Designing an antibody Fv against a Brassicaceae Complex 1 LYR protein

The target is a Complex 1 LYR protein domain-containing protein from Brassicaceae: MVSKSQVLSLCRSLLRTGRQYNDYNIRSYVKRRTLDGFRMNKSLTDPSKVNEAYAEGKAQLEVAERVLKVYLAYPPKTKNIMELKLQ

The starting Fv, with VH and VL each numbered sequentially: VH: EVQLVESGGGLVQPGGSLRLSCAASGFTIRRYAMHWVRQAPGKGLEWVAYINTFYGETYYADSVKGRFTISADTSKNTAYLQMNSLRAEDTAVYYCARGSGGAFFPFLGMGYWGQGTLVTVSS VL: DIQMTQSPSSLSASVGDRVTITCRASQSINIFLAWYQQKPGKAPKLLIYSIALLQSGVPSRFSGSRSGTDFTLTISSLQPEDFATYYCQQSMIGSPYTFGQGTKVEIK

Modelled complex:
């Protein structure tokens, strides 16, 4: 059974991924979507629907972490990791 | 098994209207951004619109803004494209597609596509 | 709107060749670049998203990279089933999505 503590931890994790972007637009997007998603699901009481929402949120966190990994490997300026390695 | 089945294409006169449907199975469309992409005969791909029903958002290509309306009926698990004031340049195969990354992060490409429905706008 | 310019428009190569296709964005699109394969009469198939992340089920001979606003799709060892047209696509936050004009890959 999904707890309130697990839901809050998921929310914090998503917010943490967003804070690691240097790009203001990406940071703002991730923050807004995380908070909107939490707000839109806060009234769920059916355990089955709560479990579904939590599983979806965990999948979204996995995607967000993969995208962040690519972002950090490709700096915001024109340099890329291959150019740095060749130098 | 994610499937998207487009329907509603056909022949229509300039100035006419047509409504396309995209019936989804294997997932809930509320969980994803749904897109329409078109391809004129012998030409490349052109993105048309998307809908994010979870966040209540729609967005359109400039070429269709004001004439086309994307919508969804989550109870029927179906997305729609209402096309009004049709022009010859709207002639294309219209694909429905599901955005990767779910509703949260719809900017990760389109991982699942229907087989398309042909719209022909001709006198 | 953000324009995506692909080069070359077409190419012909032998099985086993290393093939590269380049897509240039008219302005910064950050990491929001995807690659698609389309065979005649079929819907496009997503190969790569976020510059370099391989879609599930896509062979590892496909890879993607970026240098500035230039994006590259590489097929490390061309196979007969790789005959297709390839499209890049940007999905920058706050902009209409756009595709490159396509690159037709023909197998000798």
């Amino acid at each position: 059974m999904v707890s309130k503590s697990q839901v809050l931890s998921l929310c914090r994790s998503l917010l943490r991924t967003g804070r690691q972007y240097n790009d203001y637009n990406i940071r703002s997007y991730v923050k807004r979507r995380t908070l909107d998603g939490f707000r839109m699901n806060k009234s769920l009481t059916d355990p089955s629907k709560v479990n579904e929402a939590y599983a979806e949120g965990k999948a979204q966190l996995e995607v967000a972490e993969r995208v962040l990994k690519v972002y950090l490997a490709y700096p915001p300026k024109t340099k890329n990791i291959m150019e740095l390695k060749l130098q | 098994e994610v499937q998207l089945v487009e329907s509603g294409g056909g022949l229509v006169q300039p100035g006419g209207s047509l409504r396309l449907s995209c019936a989804a199975s294997g997932f809930t469309i509320r969980r994803y951004a749904m897109h329409w992409v078109r391809q004129a005969p012998g030409k490349g791909l052109e993105w048309v619109a998307y809908i994010n029903t979870f966040y209540g958002e729609t967005y359109y290509a400039d070429s269709v803004k004001g004439r086309f309306t994307i919508s969804a009926d989550t109870s029927k698990n179906t997305a729609y494209l209402q096309m009004n004031s049709l022009r010859a340049e709207d002639t294309a195969v219209y694909y429905c597609a599901r955005g990767s990354g779910g509703a949260f992060f719809p900017f990760l490409g389109m991982g699942y596509w229907g087989q398309g429905t042909l719209v022909t706008v001709s006198s | 709107d953000i324009q995506m310019t692909q080069s070359p428009s077409s190419l012909s190569a032998s099985v086993g060749d290393r093939v590269t296709i380049t897509c240039r964005a008219s302005q910064s699109i950050n990491i929001f670049l995807a690659w698609y394969q389309q065979k005649p009469g079929k819907a496009p198939k997503l190969l790569i998203y976020s510059i370099a992340l391989l879609q599930s089920g896509v062979p590892s001979r496909f890879s993607g990279s970026r240098s500035g606003t230039d994006f590259t799709l590489t097929i490390s060892s061309l196979q007969p089933e790789d005959f297709a047209t390839y499209y890049c696509q940007q999905s920058m936050i706050g902009s209409p999505y756009t595709f490159g004009q396509g690159t037709k890959v023909e197998i000798k």

Every structure here is a computer model, and every binding outcome is a prediction, not a measurement.

Variant 1. We change VH tyrosine 55 to phenylalanine, VH phenylalanine 105 to valine, VL isoleucine 31 to valine and VL isoleucine 51 to asparagine. Predicted binding is reduced, so the starting design remains our template. VH Phe55 lacks tyrosine's hydrogen bond to the target's Arg33 backbone. VH Val105 no longer lies against target Tyr29 and Val67, and VL Asn51 gives up target Tyr74. Any of these losses could matter.

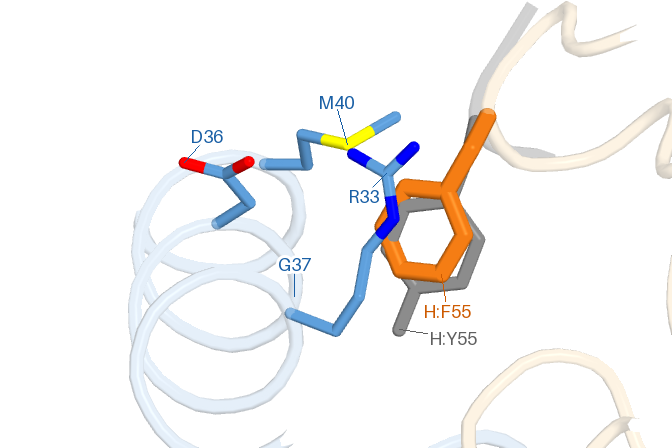
VH tyrosine 55 to phenylalanine beside target Arg33, Asp36, Gly37 and Met40, with the old side chain gray, the new one orange and the target blue. These views use one predicted model apiece and draw its polar contacts as dashes; a bond that most other predictions lack is treated as absent in the text.

Variant 2. Next come VH alanine 103 to lysine, VL isoleucine 51 to valine and VL tyrosine 97 to tryptophan. Predicted binding is essentially unchanged, and we keep the template. VH Lys103 forms a salt bridge with target Glu56, but its neighbor Phe104 loses target Leu14 and a backbone hydrogen bond to Tyr29, perhaps cancelling the benefit. VL Val51 still meets target Tyr74, and VL position 97 makes no lasting contact either way.

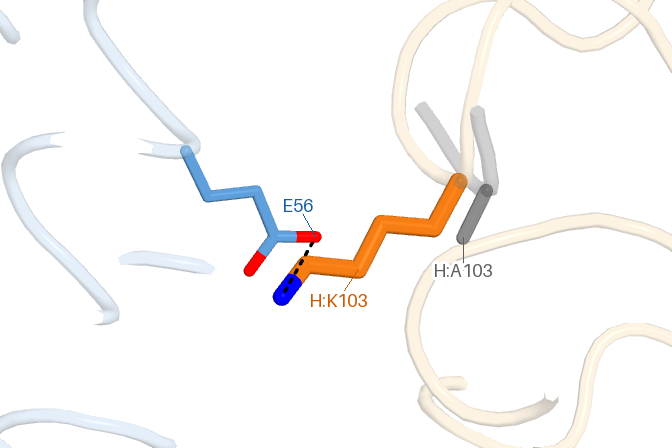
VH alanine 103 to lysine, with target Glu56.

Variant 3. We mutate VH arginine 31 to glutamate, VH phenylalanine 54 to glutamine, VL asparagine 30 to glutamine and VL tyrosine 49 to tryptophan. The result is a tie in silico, and the template stands. VH Glu31 trades salt bridges to target Glu52 and Glu56 for a like charge near Glu56. Possibly in compensation, VH Gln54 hydrogen-bonds to that glutamate and VL Trp49 rests against target Arg66. VL Gln30 preserves the hydrogen bond to target Asp23.

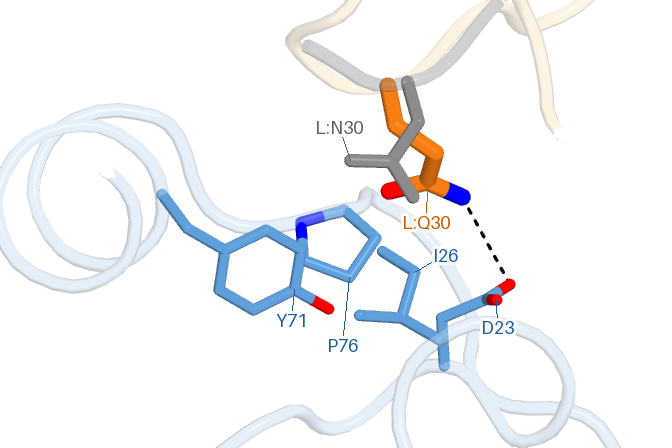
VL asparagine 30 to glutamine, with target Asp23, Ile26, Tyr71 and Pro76.

Variant 4. Now take VH alanine 103 to lysine, VH phenylalanine 105 to tryptophan, VH proline 106 to threonine and VL alanine 52 to proline. This is a predicted gain and becomes the template. VH Trp105 spreads its larger ring across target Val30, Val63, Ala64 and Val67. VH Thr106, with the hydroxyl and backbone NH that proline lacks, hydrogen-bonds to target Tyr29. VL Pro52 settles against target Val70 and Tyr74. VH Lys103 again pairs with target Glu56, though variant 2 suggests that this bridge is not enough by itself.

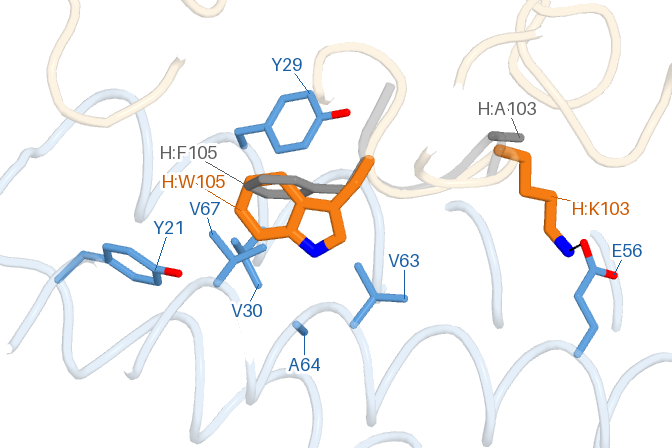
VH phenylalanine 105 to tryptophan and alanine 103 to lysine, with target residues including Tyr29, Val30, Glu56 and Val67.

Variant 5. We change VH tyrosine 55 to glycine and VH glycine 101 to proline. The pair underperforms in silico and is dropped. Without its ring, VH position 55 loses target Arg33, Asp36 and Met40, and the neighboring Phe54 shifts off target Gly37 and Asn41. VH Gly101 only grazed target Gln60, so the missing tyrosine seems the likelier cause, although proline could also constrain its loop.

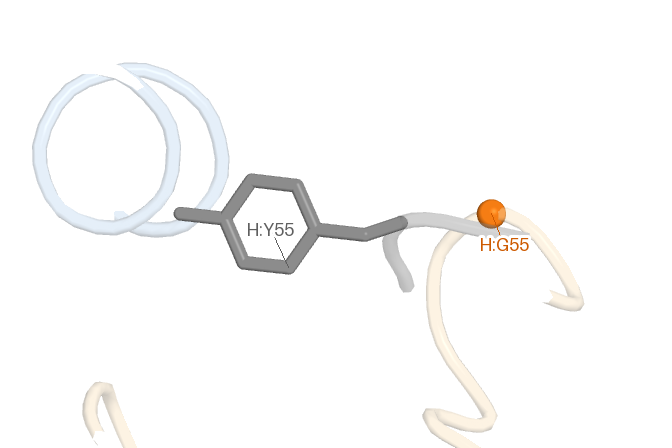
VH tyrosine 55 to glycine, with the old binder laid onto the new pose and no target residue near enough to draw.

Variant 6. Here we have VH phenylalanine 107 to histidine and VL methionine 92 to aspartate. Predicted binding is improved, and both enter the template. The contacts do not explain why. VH His107 lies against target Tyr29 as phenylalanine did, VL Asp92 has no stable partner where methionine brushed target Asp23, and VH Trp105 even loses target Ala64.

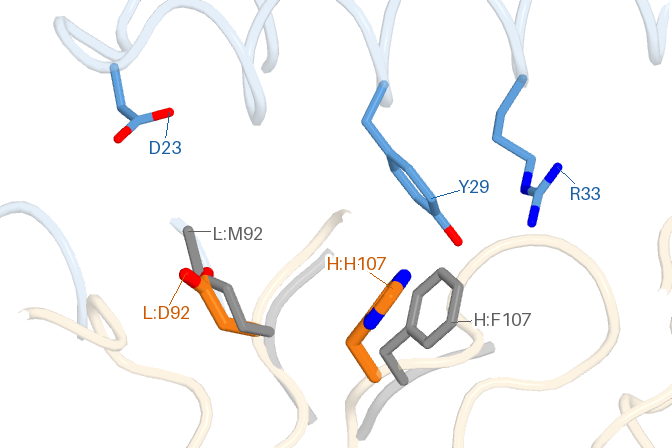
VH phenylalanine 107 to histidine and VL methionine 92 to aspartate, with target Asp23, Tyr29 and Arg33.

Variant 7. We combine VH tyrosine 55 to glycine, VH phenylalanine 104 to tryptophan and VH leucine 108 to phenylalanine. The predicted loss is large, and the template stays. The modeled complex is too uncertain to read new contacts. In the template, VH Phe104 nestles among target Leu14, Val30, Arg33, Thr34 and Gln60, and VH Leu108 meets target Val67. Bigger rings may crowd these sites just as the tyrosine's support is removed.

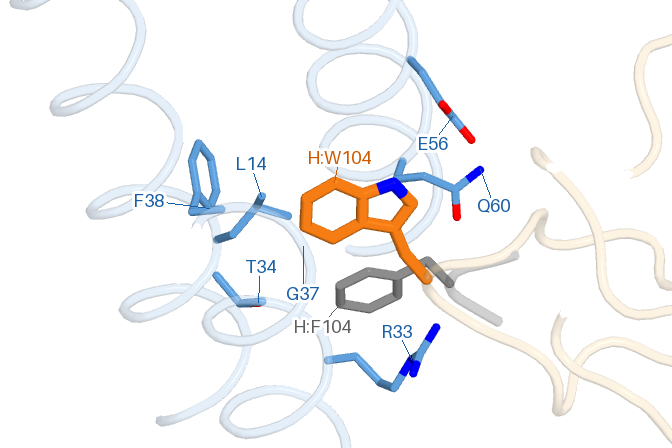
VH phenylalanine 104 to tryptophan, with target residues including Leu14, Arg33, Thr34 and Gln60.

Variant 8. Consider VH phenylalanine 54 to leucine with VL leucine 53 to valine. These are expected to hurt badly, and we discard them. Again the binder cannot be placed reliably. VH Phe54 had covered target Gly37 and Met40, while VL Leu53 reached target Arg66 and Val70. Smaller side chains may loosen both patches at once.

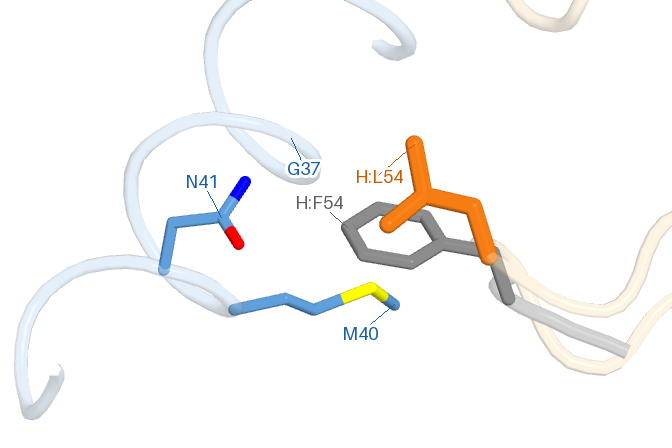
VH phenylalanine 54 to leucine, with target Gly37, Met40 and Asn41.

Variant 9. We return VH lysine 103 to alanine and VH tryptophan 105 to phenylalanine, and change VL isoleucine 93 to leucine. Predicted binding is sharply reduced, so the template holds. The salt bridge to target Glu56 disappears, and VH Phe105 keeps target Tyr29 and Val67 but misses Val30. VL Leu93 retains target Ile26 and Tyr29 and adds Asn25, which points suspicion toward the VH reversions.

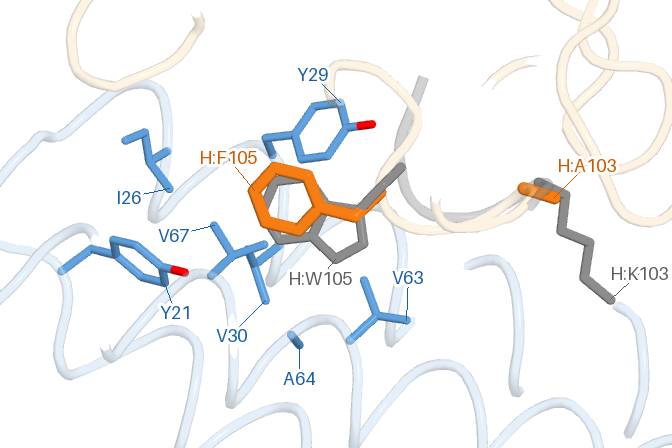
VH tryptophan 105 to phenylalanine and lysine 103 to alanine, with target residues including Tyr29, Val30 and Val67.

Variant 10. The mutations are VH tyrosine 55 to phenylalanine, VL asparagine 30 to histidine and VL phenylalanine 32 to aspartate. This variant underperforms heavily in silico and is set aside. Both VL positions leave target Ile26: His30 abandons target Asp23 for Tyr71 and the Pro75 to Lys77 stretch, while Asp32 hydrogen-bonds to target Tyr71. VH Phe55 again lacks the bond to target Arg33, and VH Phe104 loses Leu14 and Thr34. The new polar contacts apparently cannot replace the old fit.

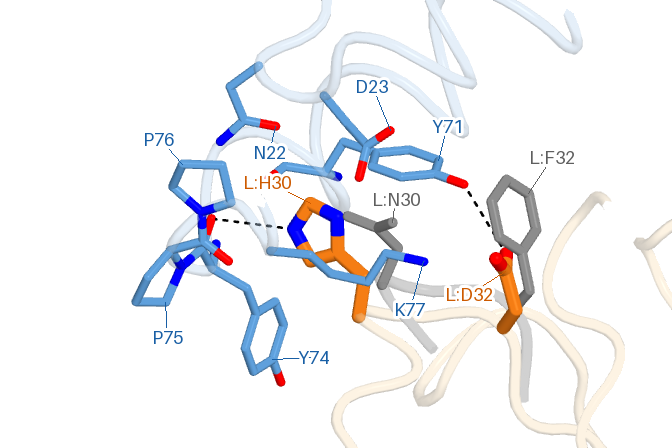
VL asparagine 30 to histidine and phenylalanine 32 to aspartate, with target residues including Asp23, Tyr71, Pro75 and Lys77.

Variant 11. We pair VH phenylalanine 54 to isoleucine with VL phenylalanine 32 to tryptophan. A large predicted loss leaves the template in place. VH Ile54 keeps target Met40 but not Gly37, where a flat ring may lie closer to the helix. VL Trp32 holds target Ile26 and adds Val67. These modest changes hardly explain the size of the loss.

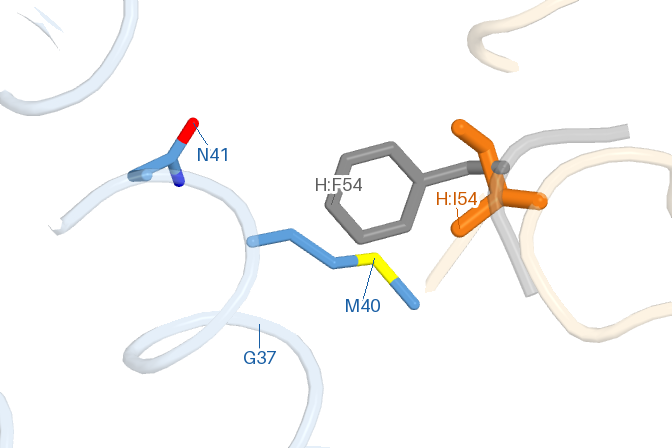
VH phenylalanine 54 to isoleucine, with target Gly37, Met40 and Asn41.

Variant 12. Now we change VH asparagine 52 to leucine, VH phenylalanine 54 to valine, VL tyrosine 49 to glutamine and VL isoleucine 93 to leucine. Predicted binding is greatly reduced, and none is kept. VH Val54 only skims target Met40, VH Tyr55 loses its bond to target Arg33, and VL Gln49 drops the hydrogen bond to target Arg66. VH Leu52 and VL Leu93 contact much what their predecessors did. Aliphatic residues seem poor substitutes at VH 54, although glutamine, which found a hydrogen bond, was tolerated in variant 3.

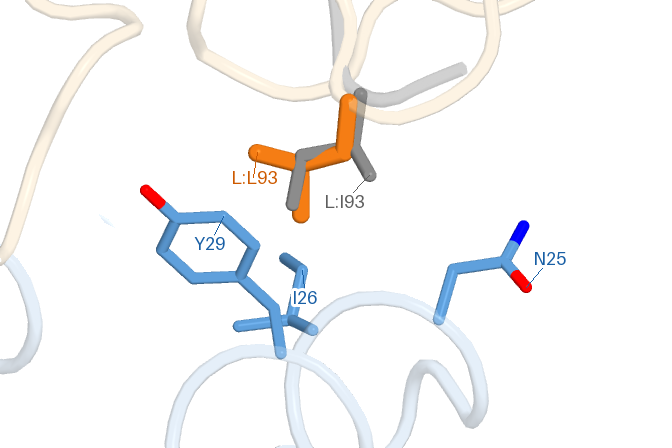
VL isoleucine 93 to leucine, with target Asn25, Ile26 and Tyr29.

Variant 13. We mutate VH glutamate 57 to aspartate, VH glycine 101 to threonine and VL isoleucine 51 to valine. The set outperforms the template in silico and replaces it. VH Thr101 reaches target Val63, a nonpolar contact glycine did not make. The shorter VH Asp57 keeps the salt bridge to target Arg33 while releasing Arg32, and VL Val51 stays on target Tyr74. Threonine is a plausible contributor, but other contacts fade, including VH Trp105 with target Val67, so the explanation is partial.

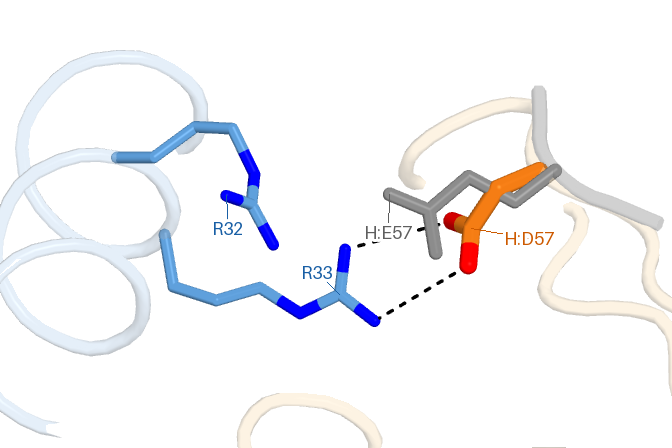
VH glutamate 57 to aspartate, with target Arg32 and Arg33.

Variant 14. Take VH tryptophan 105 to phenylalanine, VH histidine 107 to phenylalanine and VL isoleucine 31 to valine. Together they are expected to hurt substantially, so we retain the template. VH Phe105 moves from target Tyr29 toward Ala64 and Gln60, and VH Phe104 loses target Leu14 and its backbone bond to Arg33. The other mutated positions keep their partners. As in variant 9, the larger ring may seat this loop better.

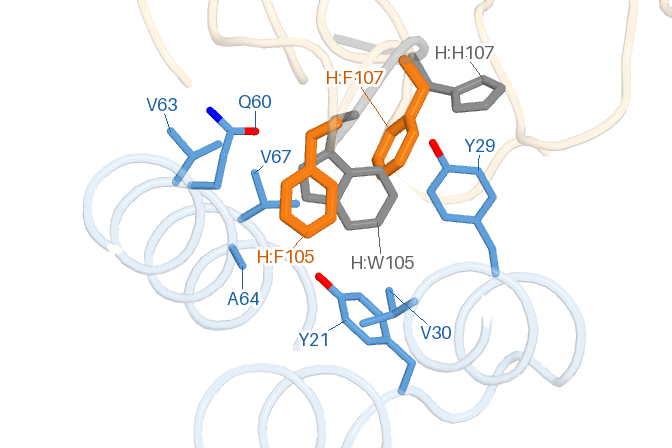
VH tryptophan 105 to phenylalanine and histidine 107 to phenylalanine, with target residues including Tyr29, Val30, Gln60 and Ala64.

Variant 15. We change VH tyrosine 55 to isoleucine, VL isoleucine 31 to valine and VL tyrosine 49 to glycine. The predicted loss is severe, and the template is unchanged. No trustworthy binding arrangement emerges. VH Tyr55 had engaged target Arg33 and Asp36, and VL Ile31 target Val70 and Tyr71, whereas VL Tyr49 scarcely met the target. Losing the VH tyrosine is a plausible cause, but the mutations cannot be separated.

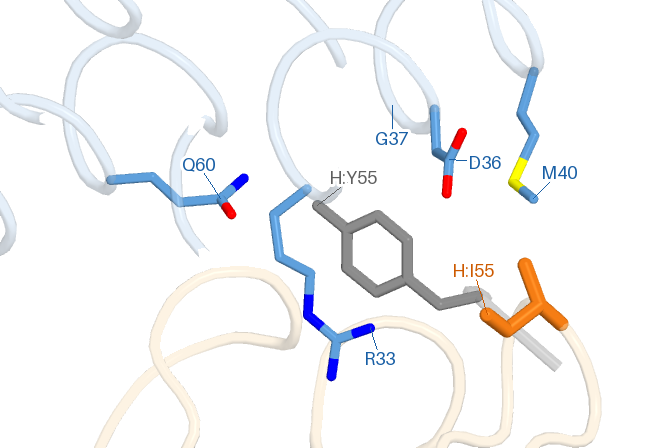
VH tyrosine 55 to isoleucine, with the variant laid onto the template's pose near target Arg33, Asp36, Gly37, Met40 and Gln60.

The best design is variant 13, which carries the mutations of variants 4 and 6 as well. Its interface is confidently modeled, and its predicted binding far exceeds that of the starting design: VH: EVQLVESGGGLVQPGGSLRLSCAASGFTIRRYAMHWVRQAPGKGLEWVAYINTFYGDTYYADSVKGRFTISADTSKNTAYLQMNSLRAEDTAVYYCARGSTGKFWTHLGMGYWGQGTLVTVSS VL: DIQMTQSPSSLSASVGDRVTITCRASQSINIFLAWYQQKPGKAPKLLIYSVPLLQSGVPSRFSGSRSGTDFTLTISSLQPEDFATYYCQQSDIGSPYTFGQGTKVEIK

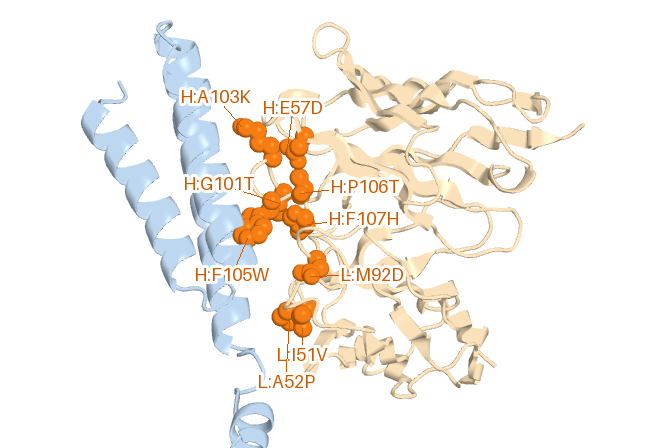
The final complex, with the target pale blue, the binder pale orange and side chains that differ from the start as orange spheres.

So what does this target want? Since mutations always came in groups, we are reading patterns. The predictions favor an aromatic-rich VH CDR3: Phe104 among target Leu14, Val30, Arg33 and Gln60, Trp105 over Tyr29 and Val30, and Thr106 and His107 engaging Tyr29. VH Thr101 and Leu108 cover target Val63 and Val67.

In VH CDR2, they favor Phe54 across target Gly37 and Met40, and Tyr55, which offers both a ring and a hydrogen bond at Arg33. Complementary charges complete the VH side, with Asp57 at target Arg33, and Arg31 and Lys103 at target Glu56. From VL, they favor nonpolar side chains: Phe32 and Ile93 on target Ile26, and Ile31, Val51, Pro52 and Leu53 along Val70, Tyr71 and Tyr74. An amide at VL 30 suits target Asp23.

The predictions argue most consistently against replacing VH Tyr55, putting an aliphatic residue at VH 54 or shrinking VH 105. Replacing VL Phe32, shortening VL Ile31, swapping VL Ile93 for leucine and enlarging VH Phe104 also appear only in predicted losses, though other mutations may share the blame.